Designing a Minibinder Against Staphylococcal RsfS

The target is the ribosomal silencing factor RsfS from Staphylococcus, and the binder is a 75-residue minibinder.

Target sequence: MQVEQILDIAIKAVESKKAEEVISLNLEGIHDMADYFVICHGSNELQVQAIGRAVKEAADKEGINVSVFEGLNEARWILLDLSGVIVHIFHKDERGYYNIEKLYRDAPMKTYEEAY

Starting binder sequence: MSKEERRRVGRERYRRIAEIIPALRGPEGYLLVDTVARARGDDELVDEKVREIAERLSPEDREELLRLLREFRRQ

Computed backbone of the complex, before any changes:
């Protein structure tokens, strides 16, 4: 499965639980462990957990190896490594504090509009 | 080095950080492995991020973190 297909699966999974401010960063040539980051947040811990579980379930359904899955219980920052697509799911109160988008300011960014 | 080998090396580095410094087990520790891959001595934002994390650690854990990061940079 191509990494761009994995990216699309991850984006759709976070959107399915109404993740907010969803972006992707293209890290090819920049990061050793990842081709893409997906970064989003949820408004509360239950939503953050729901988003994380949705990504894990989508990956399992498609047979994508999930090599890392951290932070689910705390629901402040969840990380999943989907074979080169790293999904970061923040509680909204934590996202600006860590500001990982700034660390990768040189990476091409795509934004995903929220449906109304 | 292939993409898969880089990913394997990165995951092994994370496991070492999480094993030696349990306070860094989790997403933040995983992110720190990236600093080795990017910080070829010329990214001030990456260096600032490492410093911020290190300041939250005990003196002993901070020394271990800096030792591990120097080790990873030599690889």
């Amino acid at each position: 499965m191509q990494v761009e297909q994995i990216l699309d699966i991850a984006i759709k999974a976070v959107e399915s639980k109404k993740a907010e401010e969803v972006i992707s960063l293209n890290l090819e040539g920049i990061h050793d462990m990842a081709d893409y980051f997906v970064i989003c947040h949820g408004s509360n811990e239950l939503q953050v957990q729901a988003i994380g579980r949705a990504v894990k379930e989508a990956a399992d359904k498609e047979g994508i190896n999930v090599s890392v899955f951290e932070g689910l219980n705390e629901a402040r920052w969840i990380l999943l490594d989907l074979s080169g697509v790293i999904v970061h799911i923040f509680h909204k109160d934590e996202r600006g504090y860590y500001n990982i988008e700034k660390l990768y300011r040189d990476a091409p960014m795509k934004t995903y509009e929220e449906a109304y | 080095m292939s993409k898969e080998e880089r990913r394997r090396v990165g995951r092994e580095r994370y496991r070492r950080i999480a094993e030696i410094i349990p306070a860094l087990r989790g997403p933040e520790g995983y992110l720190l492995v990236d600093t080795v891959a990017r910080a070829r001595g010329d990214d001030e934002l990456v260096d600032e991020k490492v410093r911020e994390i290190a300041e939250r650690l005990s003196p002993e854990d901070r020394e271990e973190l800096l030792r591990l990061l120097r080790e990873f940079r030599r690889q």

All structures and outcomes here are computed from modelled interfaces, not measured in an experiment.

Variant 1. Tighter or looser predicted binding after G10E + G26H + P27I + D34N? In the binder's helix 1, G10 just grazes target M33. G26, in the loop before helix 2, grazes E70. P27 lies against E70, W77 and L79, and D34 in helix 2 hydrogen-bonds to H31 and Y104.
Result: Much looser, by prediction. The model finds no dependable placement for this variant, so no new contacts can be read. Charged E10 is probably a poor partner for greasy M33, but the four swaps cannot be separated. The working design is unchanged.

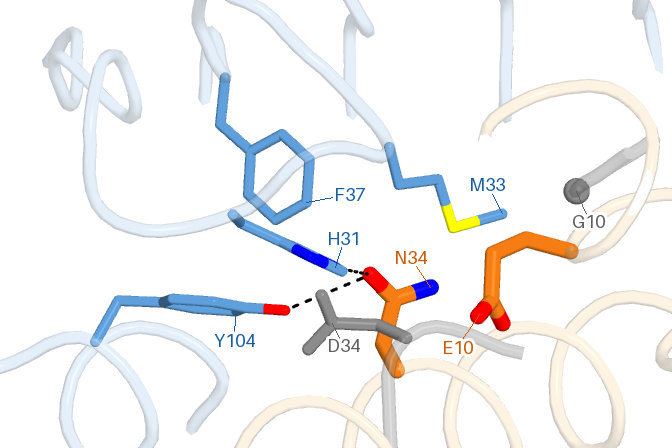
G10E and D34N near target residues H31, M33, F37 and Y104, with the old side chains gray, the new ones orange and the target's residues blue. Throughout, dashed lines are the polar contacts of just the one model drawn; the text follows the consensus of the predictions, so the two can differ.

Variant 2. Please excuse the basic question, but what does D34T + A37Y + R38V + K49F do to predicted affinity for the target? All but K49 sit in helix 2. D34 bonds to H31 and Y104, A37 grazes D32, and R38 rests on Y104. K49, in helix 3, bonds to the backbone of Y98 and touches L103.
Result: Leaves it about the same, the model suggests. T34 now meets M33, V38 meets H31 and D32, F49 keeps L103, and Y37 finds no steady partner. Lost polar contacts and new nonpolar ones may roughly cancel. None of these swaps is carried forward.

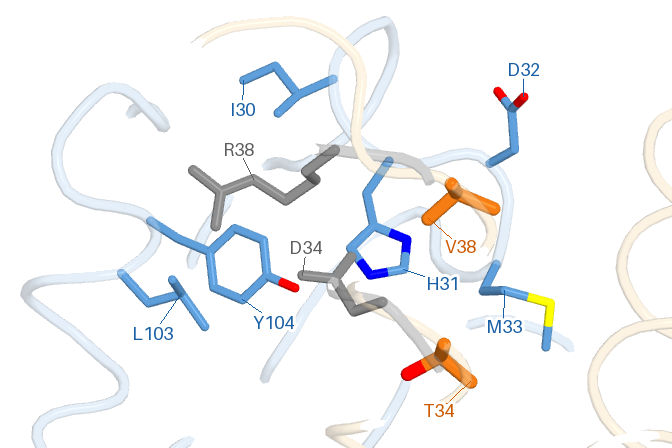
D34T and R38V near target residues I30, H31, D32, M33, L103 and Y104.

Variant 3. Would D34S + E52L + E55P be considered an affinity-maturing change, as far as prediction goes? D34 still bonds to H31 and Y104. E52 and E55, both in helix 3, have no steady contact with the target.
Result: Yes, it is predicted to mature affinity. S34 gives up both of D34's bonds and sits on M33, while L52 reaches L103 and P55 reaches Y97. Elsewhere, E28 and T35 gain hydrogen bonds to Y98 and Y104. Nonpolar side chains likely suit L103 and Y97 better than glutamates do, though the swaps came together. All three join the working design.

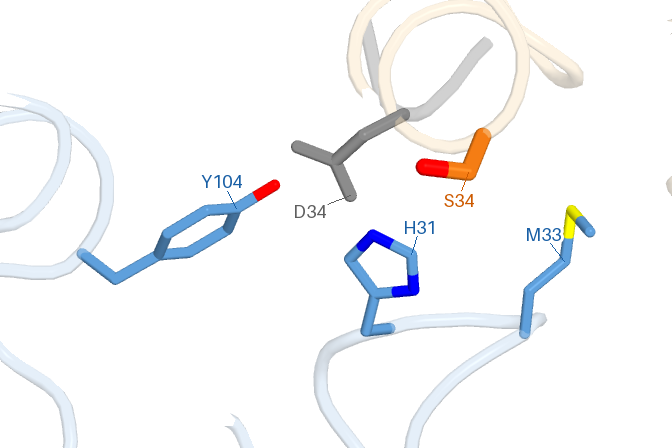
D34S near target residues H31, M33 and Y104.

Variant 4. Could R15Q + G26N + L31Q + I53Y give the binder a tighter predicted hold on the target? R15 touches nothing steadily and G26 grazes E70. L31, in helix 2, packs against F37, W77 and I100, and I53, in helix 3, against L103.
Result: No, a much looser hold is predicted. Q31 keeps only W77, while Y53 reaches W77, Y98 and I100. R7 loses its bond to the backbone of M33, and R38 loses D32. With contacts both gained and lost, the list does not explain so large a drop. The working design stays as it was.

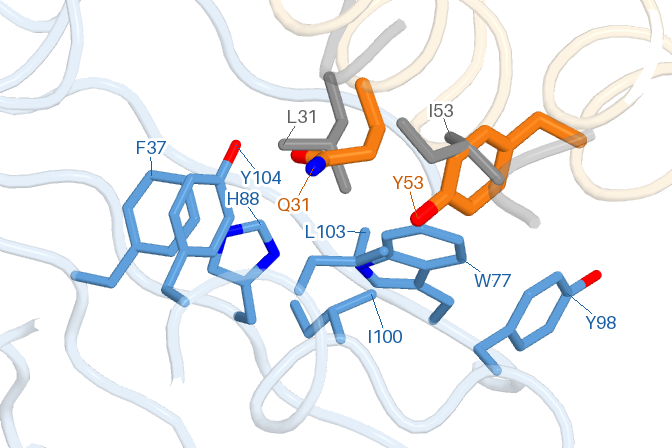
L31Q and I53Y near target residues F37, W77, H88, Y98, I100, L103 and Y104.

Variant 5. Say we engineered G26M + Y30H + L31I + R38S into the binder. Gain, loss, or no real change in predicted binding? Y30 packs among M33, V68, L79 and D81 and bonds to D81. L31 covers F37, W77 and I100, R38 forms a salt bridge with D32, and G26 grazes E70.
Result: Loss, and a large one by prediction. H30 keeps only V68 and L79, I31 trades F37 and I100 for L79 and H88, and M26 still only grazes E70. S38 bonds to the backbone of D32, but being uncharged it cannot restore the salt bridge, which may be part of the cost. All four swaps are dropped.

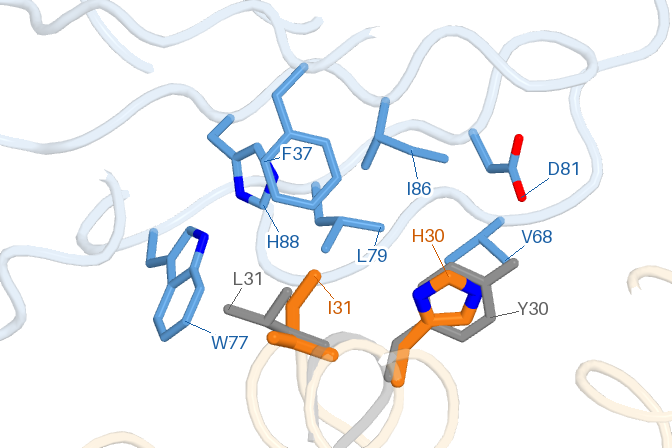
Y30H and L31I near target residues F37, V68, W77, L79, D81, I86 and H88.

Variant 6. Relative to the running best, is the R11T + G26N + E28W + S34F variant predicted to be a tighter or a looser binder of the target? R11, in helix 1, lies on S67, and G26 grazes E70. E28, early in helix 2, touches W77 and Y98 and bonds to Y98, while S34 meets M33.
Result: Much looser, in the model. The binder's placement is not reliable enough to describe new contacts. F34 is far bulkier than serine and may not fit, but nothing here isolates it. The working design is kept.

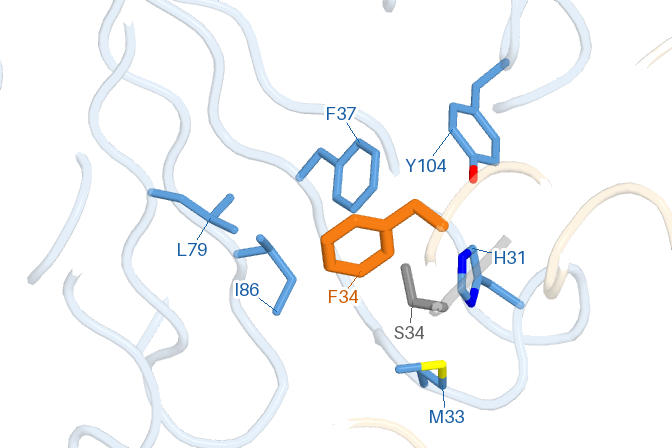
S34F near target residues H31, M33, F37, L79, I86 and Y104.

Variant 7. Is tighter or looser binding expected after K3F + R6N + R7L + E28D? In helix 1, K3 and R7 form salt bridges with D35, R7 also bonds to the backbone of M33, and R6 grazes D32. E28 bonds to Y98 and touches W77.
Result: Much looser, as computed. Again no trustworthy placement emerges. Three positive charges disappear opposite acidic D32 and D35, a likely contributor. Nothing is carried over.

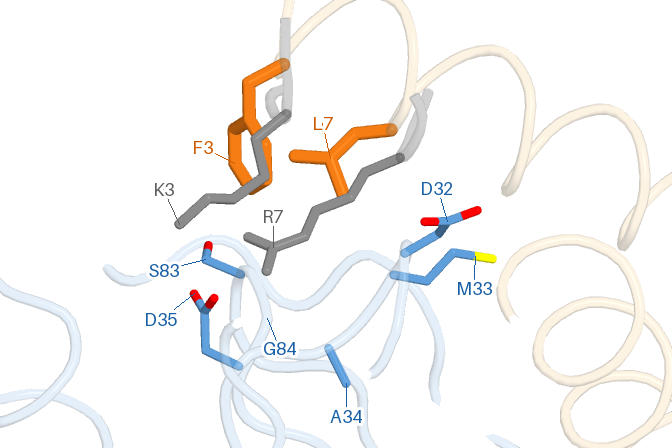
K3F and R7L near target residues D32, M33, A34, D35, S83 and G84, with the variant laid onto the earlier design's pose.

Variant 8. A basic question again: what does G10F + Y14W + P27A + L31N do to predicted affinity? G10 just grazes M33. Y14, also in helix 1, bonds to E70. P27 touches E70, G71, W77 and L79, and L31 covers F37, W77 and I100.
Result: Raises it, according to the model. F10 packs against H31, D32 and M33, and W14 against V68 and L79. A27 keeps W77 and L79, while N31 keeps only W77. The binder shifts: R6 gains a salt bridge with D32, as K3 and R7 lose theirs with D35. The aromatic F10 probably helps by covering M33, where glycine offered no side chain, but credit is shared. All four swaps join the working design.

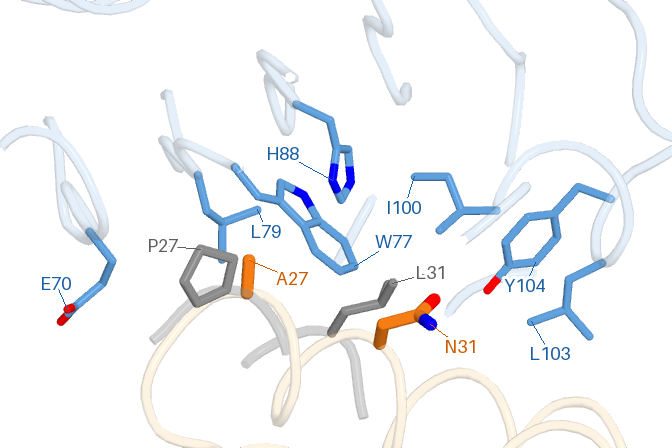
P27A and L31N near target residues E70, W77, L79, H88, I100, L103 and Y104.

Variant 9. Would R6E + R38W + K49Q + R56E be considered affinity-maturing by prediction? R6 pairs with D32. R38 touches L103 and bonds to its backbone, and K49 grazes Y98. R56, in helix 3, pairs with E94, touches Y97 and bonds to Y98.
Result: No, it is predicted to erode affinity. W38 gains I30, H31 and Y104 and keeps L103, yet E6 and E56 hold nothing steadily, and Q49 only grazes L103. The shifted pose also costs F10 its contacts with H31 and D32. Glutamates facing D32 and E94 would be expected to repel them. The working design stands.

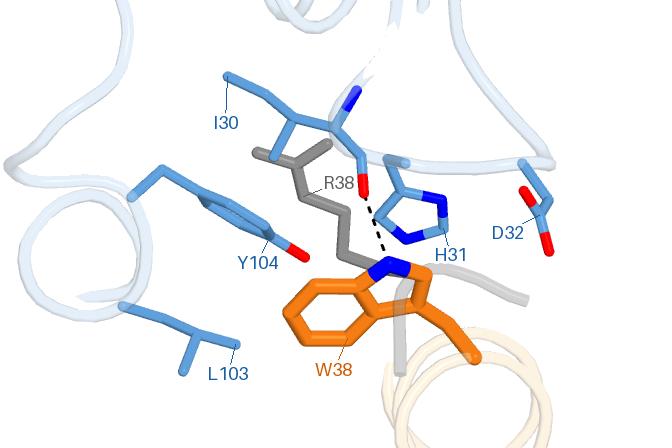
R38W near target residues I30, H31, D32, L103 and Y104, with the old binder laid onto the new pose.

Variant 10. Could E28Q + Y30Q + N31L + L52S give a tighter predicted hold? E28 bonds to Y98 and touches W77, as does N31. Y30 now sits among H31, F37, L79 and I86. L52 touches Y97, and its backbone bonds to that residue.
Result: No, a far looser hold is predicted, with no placement firm enough to read contacts from. Q30 would put a polar side chain among F37, L79 and I86, a plausible but unisolated cost. No swap is kept.

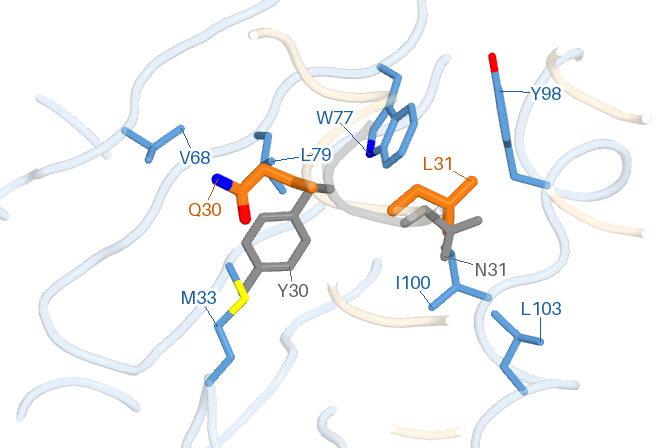
Y30Q and N31L near target residues M33, V68, W77, L79, Y98, I100 and L103.

Variant 11. Say we engineered V9L + D61E + R70E into the binder. Gain, loss, or no real change expected? V9 is in helix 1, D61 and R70 are in helix 4, and none has a steady contact with the target.
Result: No real change, by prediction. The new side chains also lack steady contacts, which probably explains why even the charge reversal at 70 matters little. The working design is left alone.

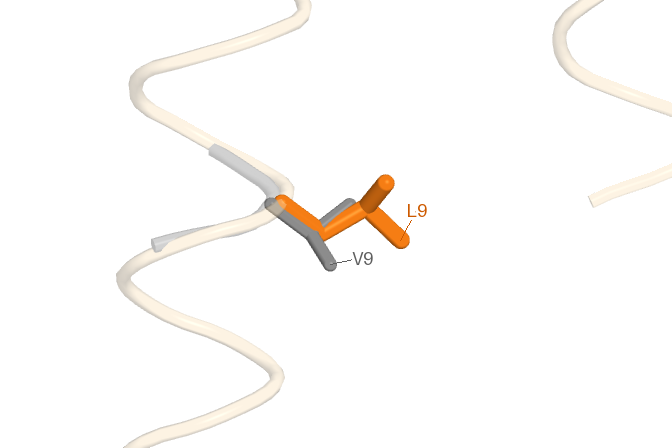
V9L, with no target residue close enough to be drawn.

Variant 12. Relative to the working design, is R11I + R25N + N31W + R38I predicted to bind tighter or looser? R11 lies on M33, and R25, in the loop before helix 2, grazes E70. N31 touches W77, and R38 bonds to the backbone of L103.
Result: Much looser, in the model. I11 keeps M33, W31 adds Y98 and I100, and I38 adds Y104, but N25 loses E70. Meanwhile F10 loses D32, W14 loses L79 and Y30 loses F37. The bulk of W31 may disturb its neighbours, though this is only an inference. The swaps are set aside.

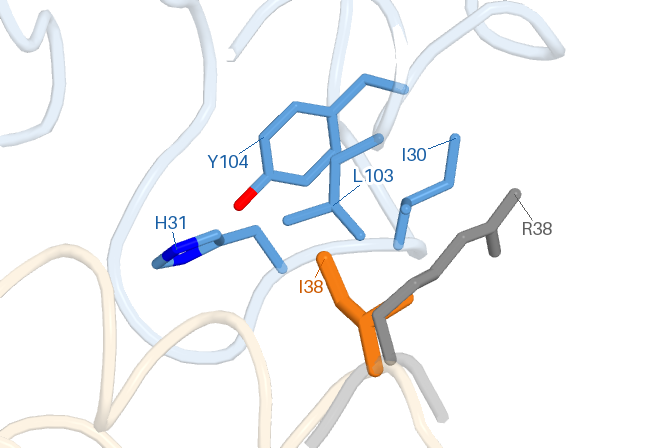
R38I near target residues I30, H31, L103 and Y104.

Variant 13. Tighter or looser predicted binding after R11K + Y30G + R38Y? R11 rests on M33, Y30 fills the space among H31, F37, L79 and I86, and R38 holds L103.
Result: Much looser, by prediction. The binder takes a different pose, in which K11 only grazes S67 and G30 touches nothing steadily. Y38 meets D32 and M33, with a backbone-to-backbone bond to D32. Glycine has no side chain to replace the tyrosine's contacts, a likely part of the loss. The working design remains.

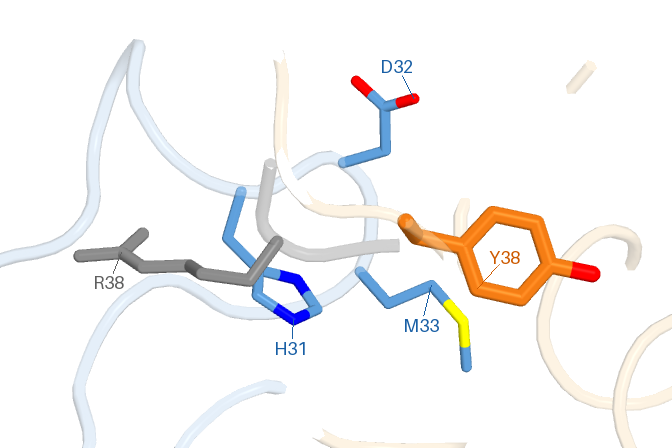
R38Y near target residues H31, D32 and M33, with the old binder laid onto the new pose.

Variant 14. What, then, does R6Q + A27T + Y30L + E48Q do to predicted affinity? R6 pairs with D32, and E48, in helix 3, with K102. A27 touches W77 and L79, and Y30 touches H31, F37, L79 and I86.
Result: Reduces it sharply, the model suggests, and leaves no dependable pose. Neutral glutamines cannot maintain salt bridges to D32 and K102, which may contribute. Nothing changes in the working design.

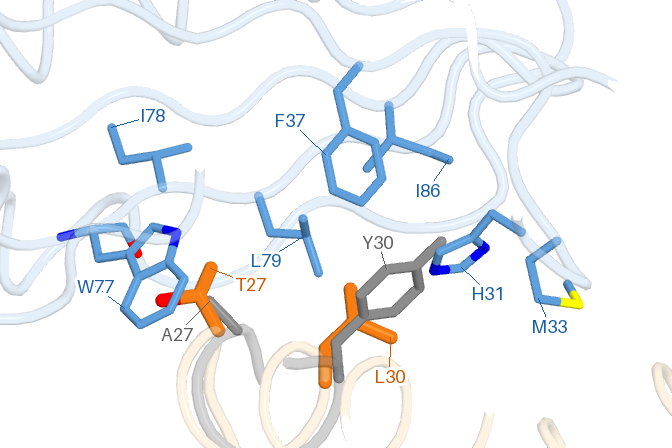
A27T and Y30L near target residues H31, M33, F37, W77, I78, L79 and I86, with the variant laid onto the earlier design's pose.

Variant 15. Would R6K + R7Q + F10L + I53T count as affinity-maturing in the model? R6 pairs with D32. R7 bonds to the backbone of D32 and touches M33, F10 covers H31, D32 and M33, and I53 grazes Y98.
Result: No, it is predicted to erode affinity badly. K6 merely grazes M33, Q7 bonds to the backbone of M33, and T53 meets L103. L10 keeps M33 alone, and W14 loses V68 and L79 as the pose shifts. Leucine lacks phenylalanine's aromatic ring and may cover this patch less well. The swaps are not adopted.

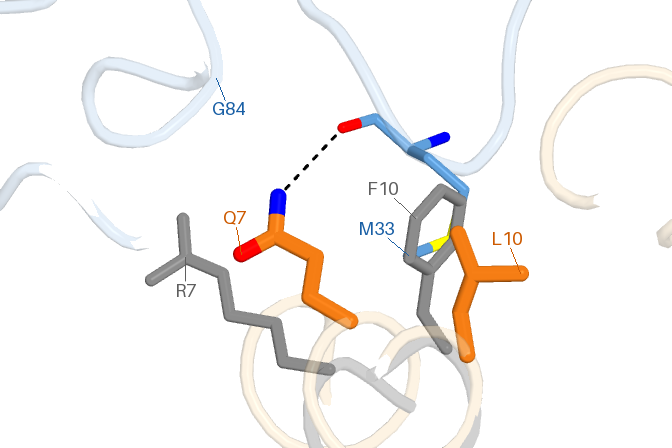
R7Q and F10L near target residues M33 and G84, with the old binder laid onto the new pose.

Variant 16. Could I17L + A23V + I53V give the binder a tighter predicted hold? I17, in helix 1, and A23, in the following loop, have no steady target contact, and I53 only grazes Y98.
Result: No, a much looser hold is predicted. None of the new side chains has a steady contact. F10 loses H31 and D32, and R11 loses M33, although K3 and R7 regain salt bridges with D35. The contacts do not explain why such modest swaps cost so much. The working design stays put.

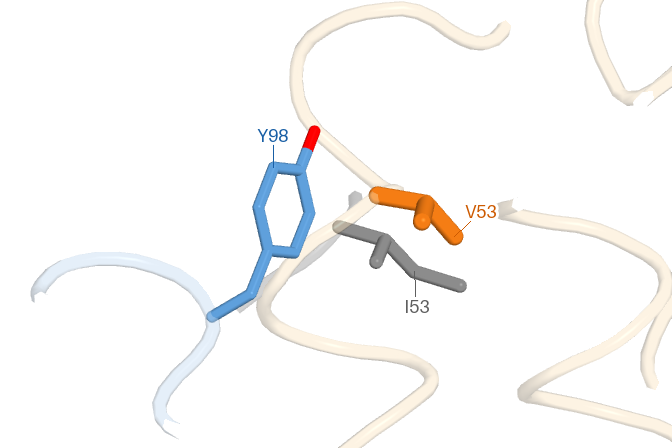
I53V near target residue Y98.

Variant 17. Say we engineered F10W + A27K + L52I + R56Y into the binder. Gain, loss, or no real change in modelled binding? F10 covers H31, D32 and M33, and A27 touches W77 and L79. L52 holds Y97, while R56 pairs with E94 and bonds to Y98.
Result: Loss, a large one by prediction, without a reliable pose. K27 would set a charge beside nonpolar W77 and L79, a probable but unproven penalty. All four are left out.

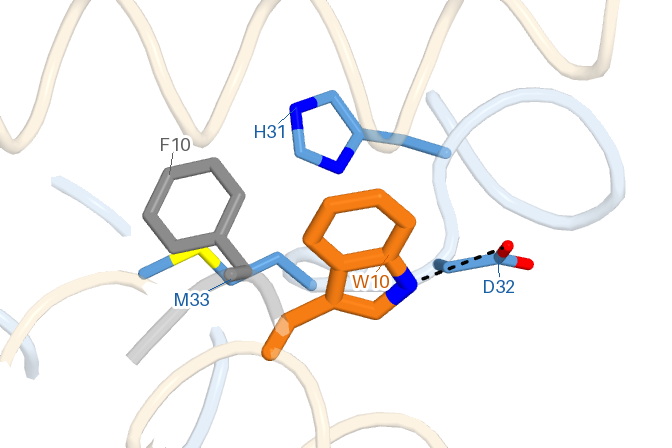
F10W near target residues H31, D32 and M33.

Variant 18. Relative to the running best, is N31D + S34Q + L52K a tighter or a looser binder by prediction? N31 touches W77, S34 bonds to H31, and L52 packs on Y97, with its backbone bonded there.
Result: Much looser, as modelled. D31 keeps W77, Q34 touches H31 and F37, and K52 keeps Y97 and adds a side-chain bond to its backbone. Yet F10 loses D32, R11 loses M33 and W14 loses L79. The contacts at the swapped positions do not account for the drop. The working design is unchanged.

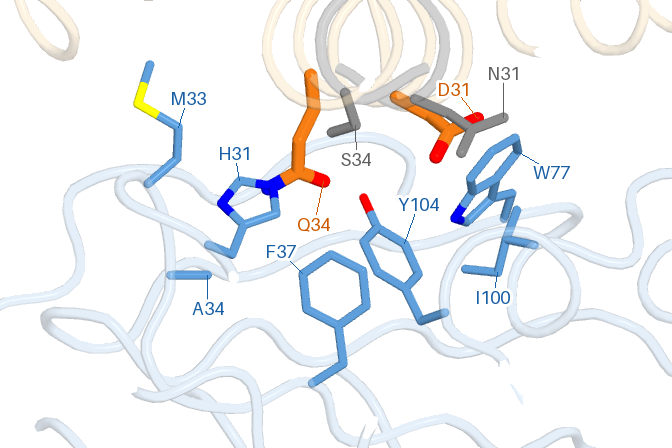
N31D and S34Q near target residues H31, M33, A34, F37, W77, I100 and Y104.

The overall best is therefore the design set in variant 8, which carries G10F, Y14W, P27A, L31N, D34S, E52L and E55P. It is predicted to bind far more strongly than the start.

Final binder sequence: MSKEERRRVFRERWRRIAEIIPALRGAEGYNLVSTVARARGDDELVDEKVRLIAPRLSPEDREELLRLLREFRRQ

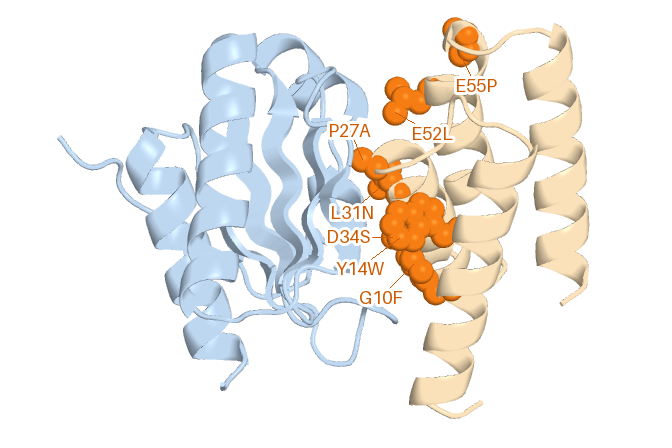
The whole final complex, target pale blue and binder pale orange, with the side chains that differ from the start as orange spheres.

What does this target want from a binder? The predictions favor a helix 1 that pairs positive charge with aromatic surface. R6 and R7 face the acidic stretch around D32 and D35, and every set that replaced either one fell. F10 covers M33 and its neighbours, while glutamate, leucine and tryptophan there all came in losing sets. W14 adds contact with V68 and L79.

In helix 2, the predictions favor small A27 against W77 and L79, E28 bonded to Y98, and Y30 among F37, L79 and I86. Histidine, glutamine, glycine and leucine at 30 all appeared in losing sets. Small S34 is favored near H31 and M33, and threonine there came in a set that broke even. N31 is the best choice seen at its position, though its few contacts do not show why.

In helix 3, L52 suits Y97, while E48 and R56 match the charges of K102 and E94. Avoid reversing charge at 6 or 56, polar or missing side chains at 30, and bulk at 34. Position 53 deserves caution, since every set that changed it fell, while 9, 61 and 70 look tolerant of the swaps tried. Nearly all of these swaps were made in groups, so each lesson is a lead to test alone, not a settled rule.